Minibinder mutations against a bacterial dTDP-4-dehydrorhamnose 3,5-epimerase

The target was dTDP-4-dehydrorhamnose 3,5-epimerase, an enzyme of the bacterial pathway that makes activated rhamnose.

Target sequence: MASVPQGSREHRTVTHVDDRGTVTELFDTRWNWHPDPVCFAYTYTIRQGRAKGWGLHKLHEDRYFLLDGRMEIVCYDVRPDSPTCGQISKIVLSPENPRIVNIPAFVWHVNINIGSGDVRVINFPTQPYDHTNPDKYRLPLDTDLIPYRLDPLIGW

Starting binder, 67 residues: MKRNIVEVIKKRLRDFEEVLKFLPSSKGRIILDIVDENGELDDLPKDELEEKLSKEYGVDIEIVKIR

Structure prediction before any mutation:
Amino acid sequence: MASVPQGSREHRTVTHVDDRGTVTELFDTRWNWHPDPVCFAYTYTIRQGRAKGWGLHKLHEDRYFLLDGRMEIVCYDVRPDSPTCGQISKIVLSPENPRIVNIPAFVWHVNINIGSGDVRVINFPTQPYDHTNPDKYRLPLDTDLIPYRLDPLIGW
Amino acid sequence: MKRNIVEVIKKRLRDFEEVLKFLPSSKGRIILDIVDENGELDDLPKDELEEKLSKEYGVDIEIVKIR
């Protein structure tokens, strides 16, 4: 379907602008868009023509805000009891539609740079990173196990 | 080679198996990320280990060192 995976939510952010610059608030527990507070945060980048994924987490959700560039997130829901099980969905993050979104646990996802410059993202996952036993599982970008093919012109 | 790193790999495979059973096919290639602070993977015959584990688990396994 064209919808997001079951349990994916968003909060649209507001950027305040004046003659000195901008302020964008990224997370406030009073927004009531996600039940978990911030416990950990990091940034990542994706070069033009590249993608990060496919990835899955068993124990935590990702919560992404796009800092720069344009990114498409392709999701494949494998949760047997989910109404979106077996569905491919797409979330596009861009400067024109700034928001923070979550990717639920047990949803395969690939983050694709669809722009002409670097993608930069801040992630607020629902658990801290465990350096000794990371909660991350990967499939190759060209996997046959997910019924989705990345555009070969994206670069790999 | 130390038994510890091989047991780490096997544990990661068992953890990965849980997500593989929900995919429409079990044939394919997976990427198995292994934390190896001490460089124990560098001393293993990686290709042989991948082949052995791939036969045992029914998927093609690529072991990747992370840290």

The site combined a hydrophobic patch (target Leu56, Tyr76, Val78, Pro80, Phe106 and Trp108), edged by Lys58, with the target stretch from His131 to Leu145. The binder laid its first helix and the following loop across the patch and ran its first strand alongside target Arg138. All structures were computer models, and all outcomes were predictions drawn from them. Each design was built on the best so far, the incumbent, and compared with it.

Design 1. Phe16Tyr/Asp33Lys had a strongly negative predicted binding outlook. In the helix, Phe16 had rested against target Trp108, Tyr137, Arg138 and Leu139; Tyr16 kept only Leu139 and added Leu145. On the strand, Lys33 exchanged a salt bridge with target Arg138 for one with Asp142. Binder residues 12, 15 and 35 also lost contacts. The added hydroxyl, the reversed charge or both may have displaced the binder. The start remained the incumbent.

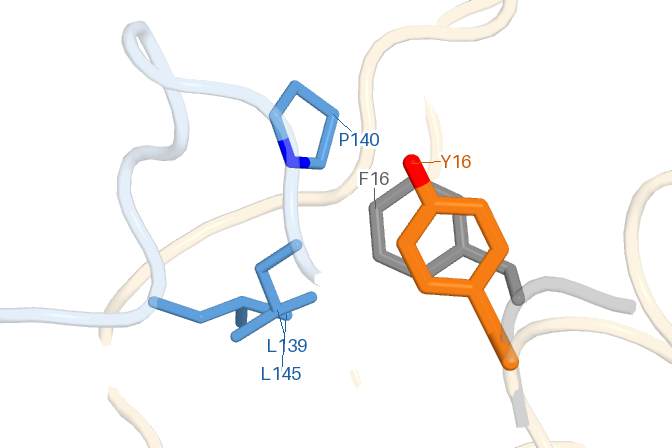
Phe16Tyr near target Leu139, Pro140 and Leu145, with the old binder laid onto the new pose (old side chain gray, new orange, target residues blue). The close-ups each come from a single predicted structure, whose polar contacts are dashed; the text follows the consensus of the predictions, so the two can differ.

Design 2. The Val19Ile/Phe22Leu variant was predicted to outperform the incumbent. Both positions lay in the helix. Ile19 kept target Leu56, Lys58 and Trp108 and traded Phe106 for Tyr137, while Leu22 kept Val78 and Pro80 and picked up Phe106. Enlarging one greasy side chain and shrinking its neighbor probably fitted the patch more closely. Both mutations were carried forward.

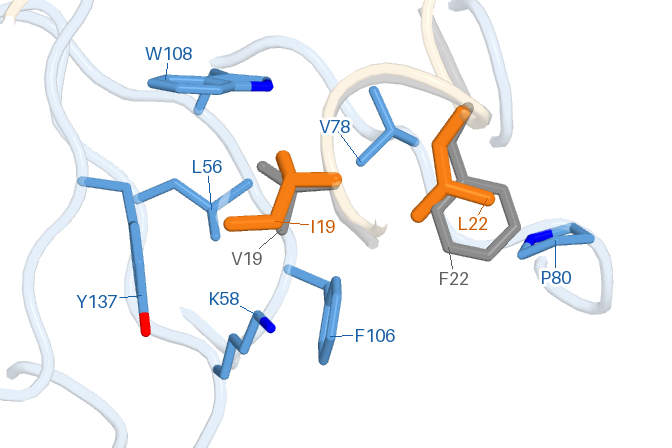
Val19Ile/Phe22Leu with target Leu56, Lys58, Val78, Pro80, Phe106, Trp108 and Tyr137.

Design 3. The computed consequence of Ile19Asp/Arg29Leu was greatly weakened binding. The model could not place the binder reliably, so new contacts were unknown. Asp19 would have put a carboxylate against target Leu56 and Trp108, where shedding its water would be costly. On the strand, Leu29 could not reproduce the salt bridge from Arg29 to target Asp142. The pair was dropped.

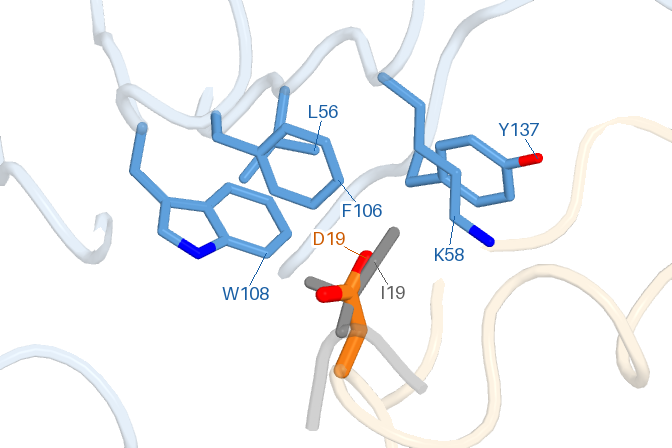
Ile19Asp laid onto the earlier design's pose, among target Leu56, Lys58, Phe106, Trp108 and Tyr137.

Design 4. Leu22Gln/Asp33Gly was modeled as probably a much worse binder, again without a trustworthy pose. Gln22 replaced the hydrocarbon facing target Val78, Pro80 and Phe106 with an amide. Gly33 removed the acid paired with target Arg138 and may have loosened the strand. Either could have been responsible, and neither was kept.

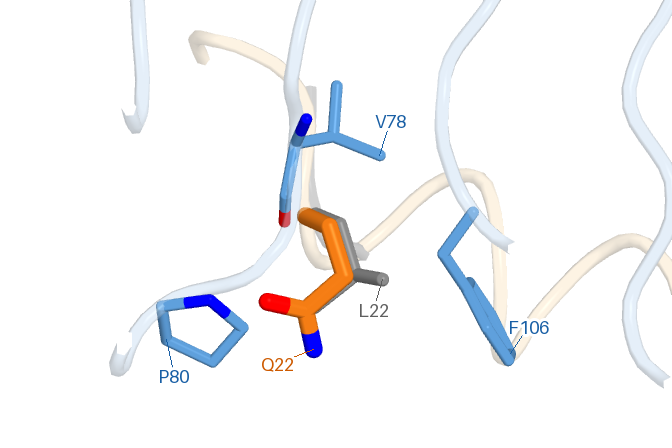
Leu22Gln beside target Val78, Pro80 and Phe106.

Design 5. With Lys27Ile/Val35Phe in place, the binder was expected to underperform the incumbent. Loop position 27 only grazed target Leu145 before and after. On the strand, Val35 had met target Thr132 and Pro134; Phe35 met only Thr132, while binder Ile66 moved against Pro134. The ring was perhaps too bulky for this target loop. The incumbent stood.

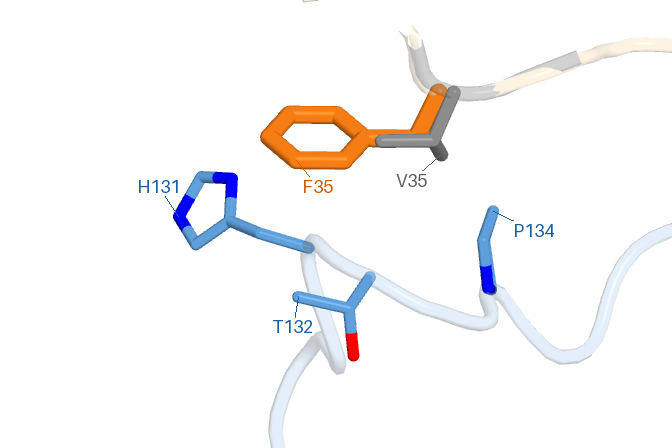
Val35Phe near target His131, Thr132 and Pro134.

Design 6. The mutation set Lys27Arg/Asp33Asn fell below the incumbent in predicted binding. Arg27 stayed at the fringe of target Leu145. Asn33 had nearly the shape of aspartate but no charge, and the salt bridge to target Arg138 dwindled to a marginal contact. That lost ion pair was the likelier cause. Both mutations were discarded.

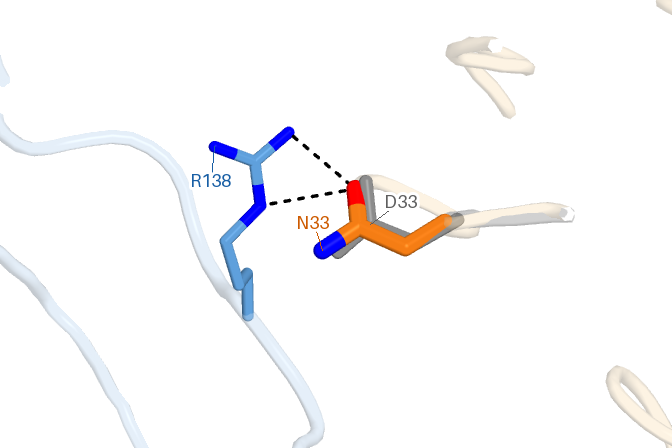
Asp33Asn opposite target Arg138.

Design 7. For Arg12Lys/Glu17Val, the predicted binding outlook was positive. In the helix, Lys12 kept the hydrogen bonds to the backbone of target Pro134 and Lys136 and still lay against Tyr137, though it no longer hydrogen-bonded to it. Position 17 had no stable target contact in either form. At target Lys58, binder Asp15 switched from a backbone hydrogen bond to a salt bridge, and binder Glu18 lost its salt bridge. These shifts did not clearly explain the gain. This design became the incumbent.

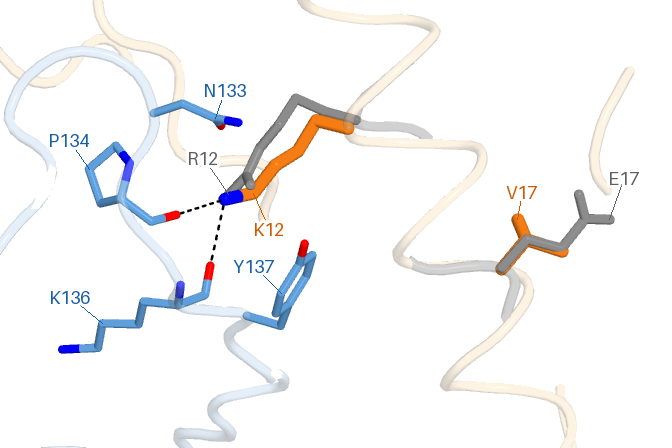
Arg12Lys/Glu17Val, with target Asn133, Pro134, Lys136 and Tyr137.

Design 8. The Leu22Met/Pro24Phe variant was predicted to underperform the incumbent by a wide margin, and its placement was uncertain. Met22 offered a more flexible chain where leucine had fitted against target Val78, Pro80 and Phe106. Pro24 had only brushed target Tyr76 and Leu145, but its rigid ring may have shaped the loop after the helix. The pair was set aside.

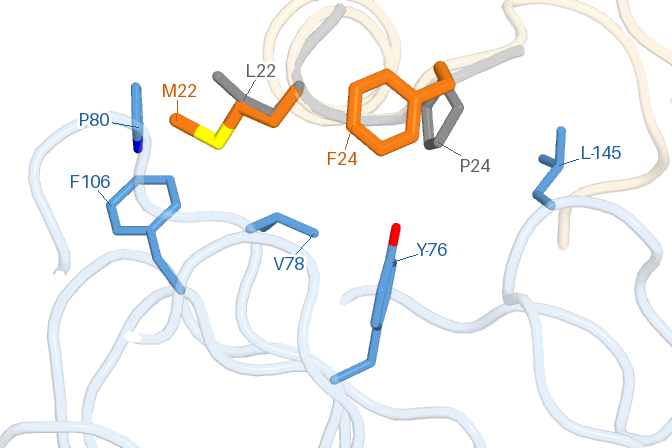
Leu22Met/Pro24Phe near target Tyr76, Val78, Pro80, Phe106 and Leu145.

Design 9. Ile19Leu/Leu20Met/Val35Ala/Arg67Lys left predicted binding roughly preserved. Leu19 retained all of isoleucine's partners and added target Phe106, and Met20 remained peripheral to target Leu145. Ala35 kept target Thr132 but lost Pro134, and terminal Lys67 gave up the hydrogen bond to the backbone of target His131. Binder Leu23 and Pro24 gained packing on target Trp108 and Tyr76, respectively, so gains may have offset losses. The incumbent was retained.

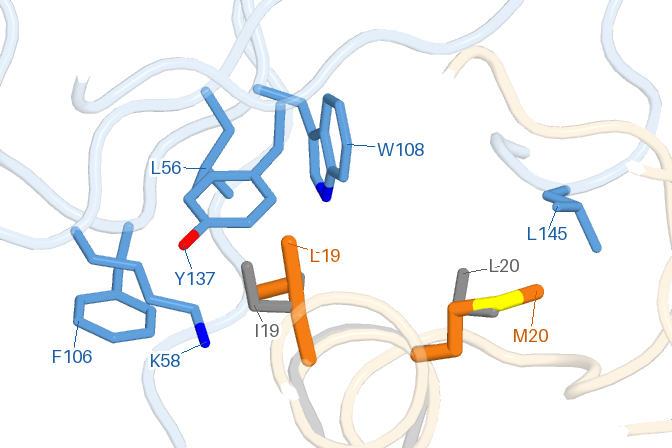
Ile19Leu/Leu20Met with target Leu56, Lys58, Phe106, Trp108, Tyr137 and Leu145.

Design 10. Phe16Ile/Leu23Met was computed to be probably a neutral change. Of the ring's four target partners, Ile16 kept only Tyr137, and binder Ile31 lost its backbone hydrogen bond to target Arg138. In the loop, however, Met23 extended beyond target Tyr76 and Leu145 to Val78 and Trp108, and binder Leu20 settled against target Leu139 and Leu145. Hydrophobic contact seemed to have been redistributed. Neither mutation was adopted.

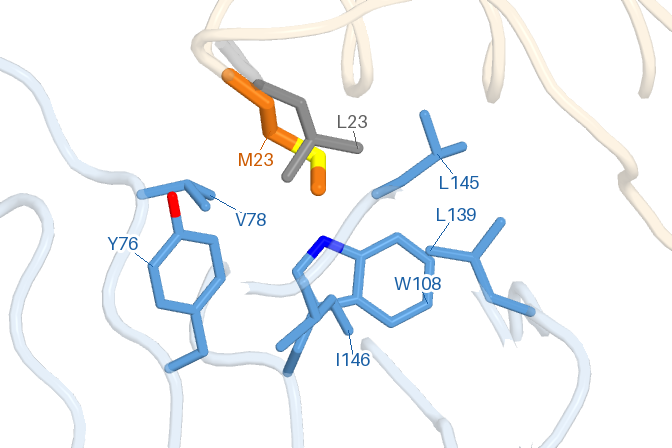
Leu23Met among target Tyr76, Val78, Trp108, Leu139, Leu145 and Ile146.

Design 11. Carrying Phe16Tyr/Leu22Tyr/Leu23Phe/Ile31Val, the binder appeared in the model to fall far short of the incumbent. Tyr16 hydrogen-bonded to the backbone of target Arg138 but lost Trp108 and Leu139. Tyr22 lost target Phe106, Phe23 gained no partners, and Val31 lost both target Pro140 and the backbone pairing with Arg138. Binder Lys11 also approached the like-charged target Lys58. Three larger side chains may have kept the helix from seating. All four mutations were dropped.

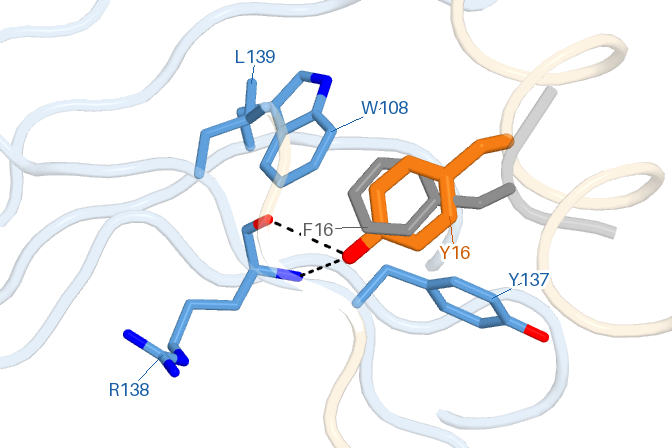
Phe16Tyr with target Trp108, Tyr137, Arg138 and Leu139.

Design 12. The set Leu22Arg/Val35Leu trailed the incumbent in predicted binding. Arg22 still lay against target Val78 and Phe106 and hydrogen-bonded to the Val78 backbone, but lost Pro80. Leu35 left target Thr132 and Pro134 for His131, against which binder Arg67 no longer packed. The longer side chain at 35 possibly fitted this loop poorly. The incumbent was unchanged.

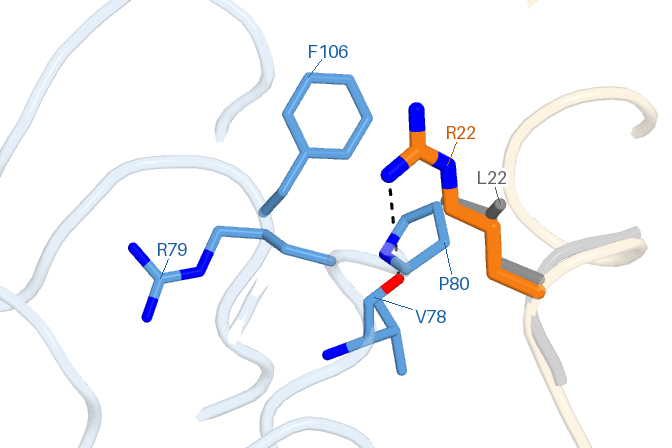
Leu22Arg beside target Val78, Arg79, Pro80 and Phe106.

Design 13. Leu20Lys/Val35Gln had a negative predicted binding outlook. Lys20 made fuller contact with target Leu145 than leucine had, but put a charge beside a hydrophobic residue. Gln35, like Leu35, moved from target Thr132 and Pro134 to His131, and binder Arg67 again lost its packing there. The repeat suggested that length at 35 was a problem whether the side chain was polar or not. Neither mutation was kept.

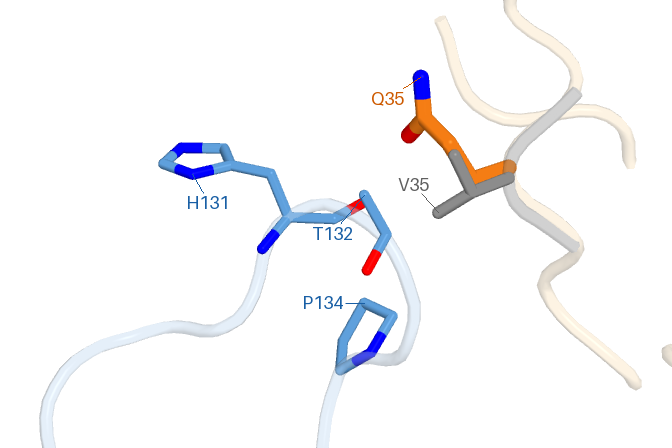
Val35Gln near target His131, Thr132 and Pro134.

Design 14. Predicted binding of the Leu22Arg/Arg29Lys/Val35Ala/Arg67Gln variant paralleled that of the incumbent. Arg22 repeated its contacts from design 12, which pointed toward Leu35 as the liability there, without isolating it. Lys29 kept target Pro140 but lost the Asp142 salt bridge, and Gln67 scarcely reached target His131. Ala35 held target Thr132 while binder Ile66 covered Pro134. The lost polar contacts seemed dispensable in this combination. The incumbent stayed.

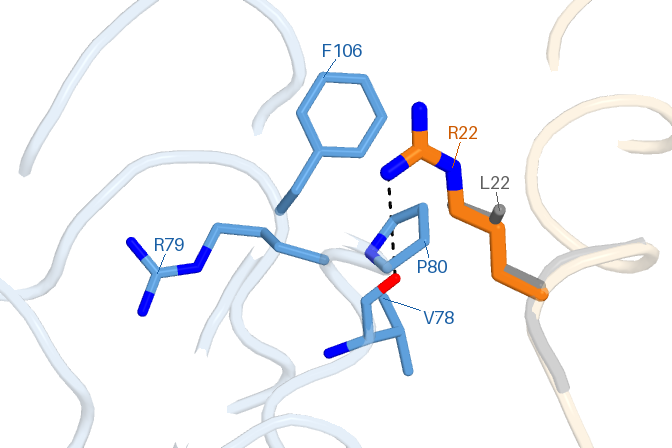
Leu22Arg with target Val78, Arg79, Pro80 and Phe106.

Design 15. The expected consequence of Glu37Gln/Ile66Tyr was essentially preserved binding. Loop position 37 had no lasting target contact either way. On the second strand, position 66 exchanged a glancing contact with target Pro134 for one with Arg138, and binder Arg67 lost its packing on target His131. Both positions were probably too peripheral to matter, and the mutations were not carried forward.

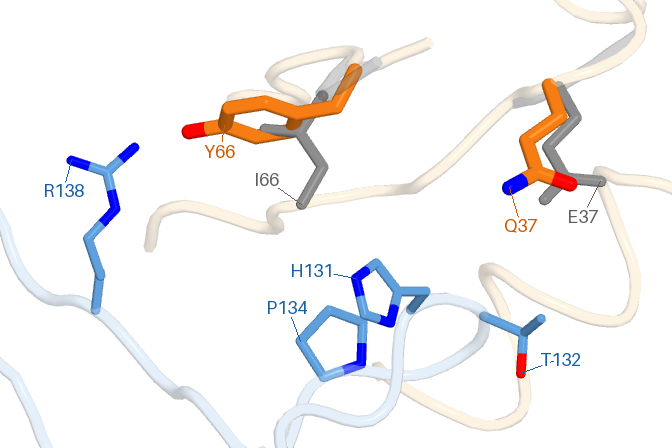
Glu37Gln/Ile66Tyr, with target His131, Thr132, Pro134 and Arg138.

Design 16. Asp15Glu/Leu22Ile/Ile30Val/Asp33Glu was predicted to be a much worse binder. Glu15 lost the salt bridge to target Lys58 and hydrogen-bonded to Tyr137. Ile22, branched closer to the backbone than leucine, kept target Val78 but lost Pro80 and Phe106. Val30 still met target Leu139, and Glu33 still paired with Arg138. Although every mutation was conservative, their combined changes in reach and shape apparently spoiled the fit. The set was discarded.

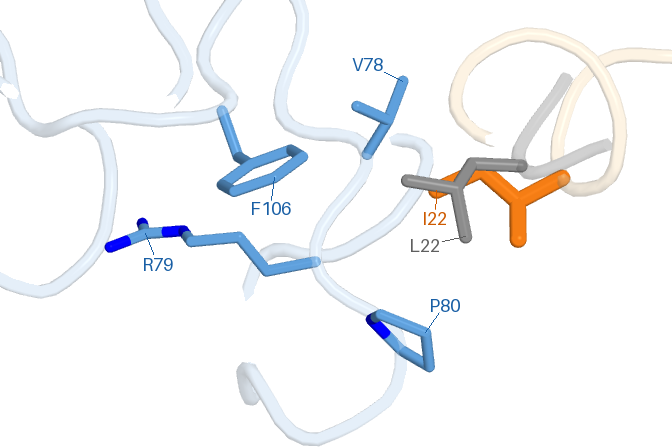
Leu22Ile beside target Val78, Arg79, Pro80 and Phe106.

Design 17. With Leu23Met/Ser25Asn/Val35Pro/Asp60Glu in place, the binder was predicted to outbind the incumbent. In the loop, Met23 added target Trp108 to Tyr76 and Leu145, and Asn25 closed onto Leu145, which serine had only skimmed. Pro35 took over packing on target His131 from binder Arg67 while keeping Thr132 and Pro134. Glu60 had no stable target contact, and binder Asp15 returned to its backbone hydrogen bond with target Lys58. Fuller packing at both ends of the site plausibly explained the gain. All four mutations were carried forward.

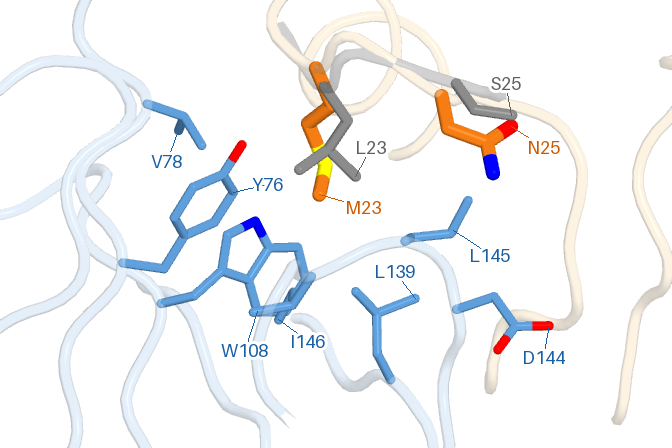
Leu23Met/Ser25Asn near target Tyr76, Val78, Trp108, Leu139, Asp144, Leu145 and Ile146.

Design 18. The set Gly28Met/Pro35Thr stood far below the incumbent in predicted binding. Met28 added packing on target Leu145 but removed a glycine that may have let the binder loop turn. Thr35 kept target His131 and Thr132 and hydrogen-bonded to the His131 backbone, but lost Pro134. Because Ala35 had lost Pro134 without evident harm, altered backbone preferences at 28 or 35 seemed a better explanation. The pair was dropped.

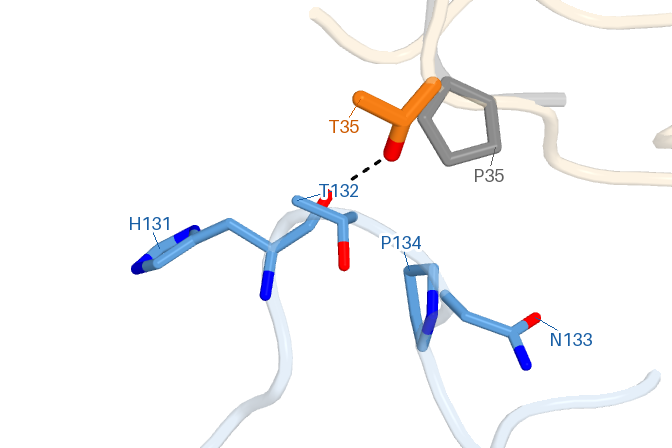
Pro35Thr with target His131, Thr132, Asn133 and Pro134.

Design 17 was the best overall and was predicted to bind far better than the start, with a confidently modeled interface. It carried Arg12Lys/Glu17Val/Val19Ile/Phe22Leu/Leu23Met/Ser25Asn/Val35Pro/Asp60Glu.

Final binder: MKRNIVEVIKKKLRDFVEILKLMPNSKGRIILDIPDENGELDDLPKDELEEKLSKEYGVEIEIVKIR

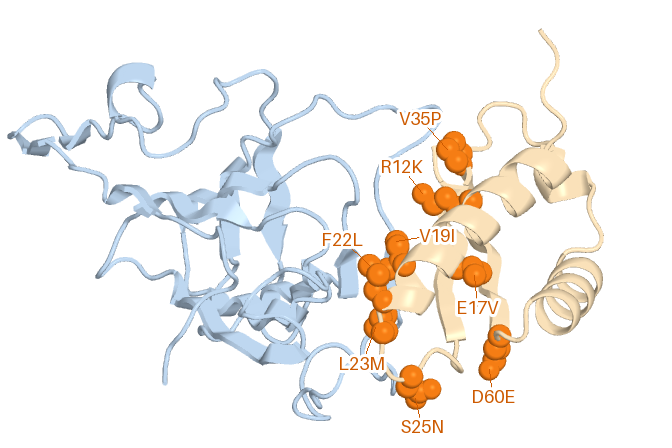
The final complex, with the target pale blue, the binder pale orange and side chains that differed from the start as orange spheres.

Because mutations always came in groups, preferences at single positions were inferences. On the hydrophobic patch, the predictions favored binder Phe16 against target Trp108 and Tyr137 to Leu139, isoleucine or leucine at 19 against target Leu56 and Trp108, Leu22 across target Val78, Pro80 and Phe106, and Met23 between target Tyr76, Trp108 and Leu145. Arginine at 22 was tolerated in one combination. Along the helix, they favored Lys12 bonding to the target backbone at Pro134 and Lys136, and Asp15 beside target Lys58.

On the strand, the predictions favored hydrophobic Ile30 and Ile31 against target Leu139 and Pro140, and Asp33 paired with target Arg138; every design that replaced that aspartate, even with glutamate, fared worse. They also favored a basic residue at 29 and a compact, nonpolar one at 35, with proline giving the fullest contact. They disfavored designs with tyrosine at 16, an acid at 19, glutamine, methionine, tyrosine or isoleucine at 22, long or bulky side chains or threonine at 35, or large replacements for loop residues Pro24 and Gly28.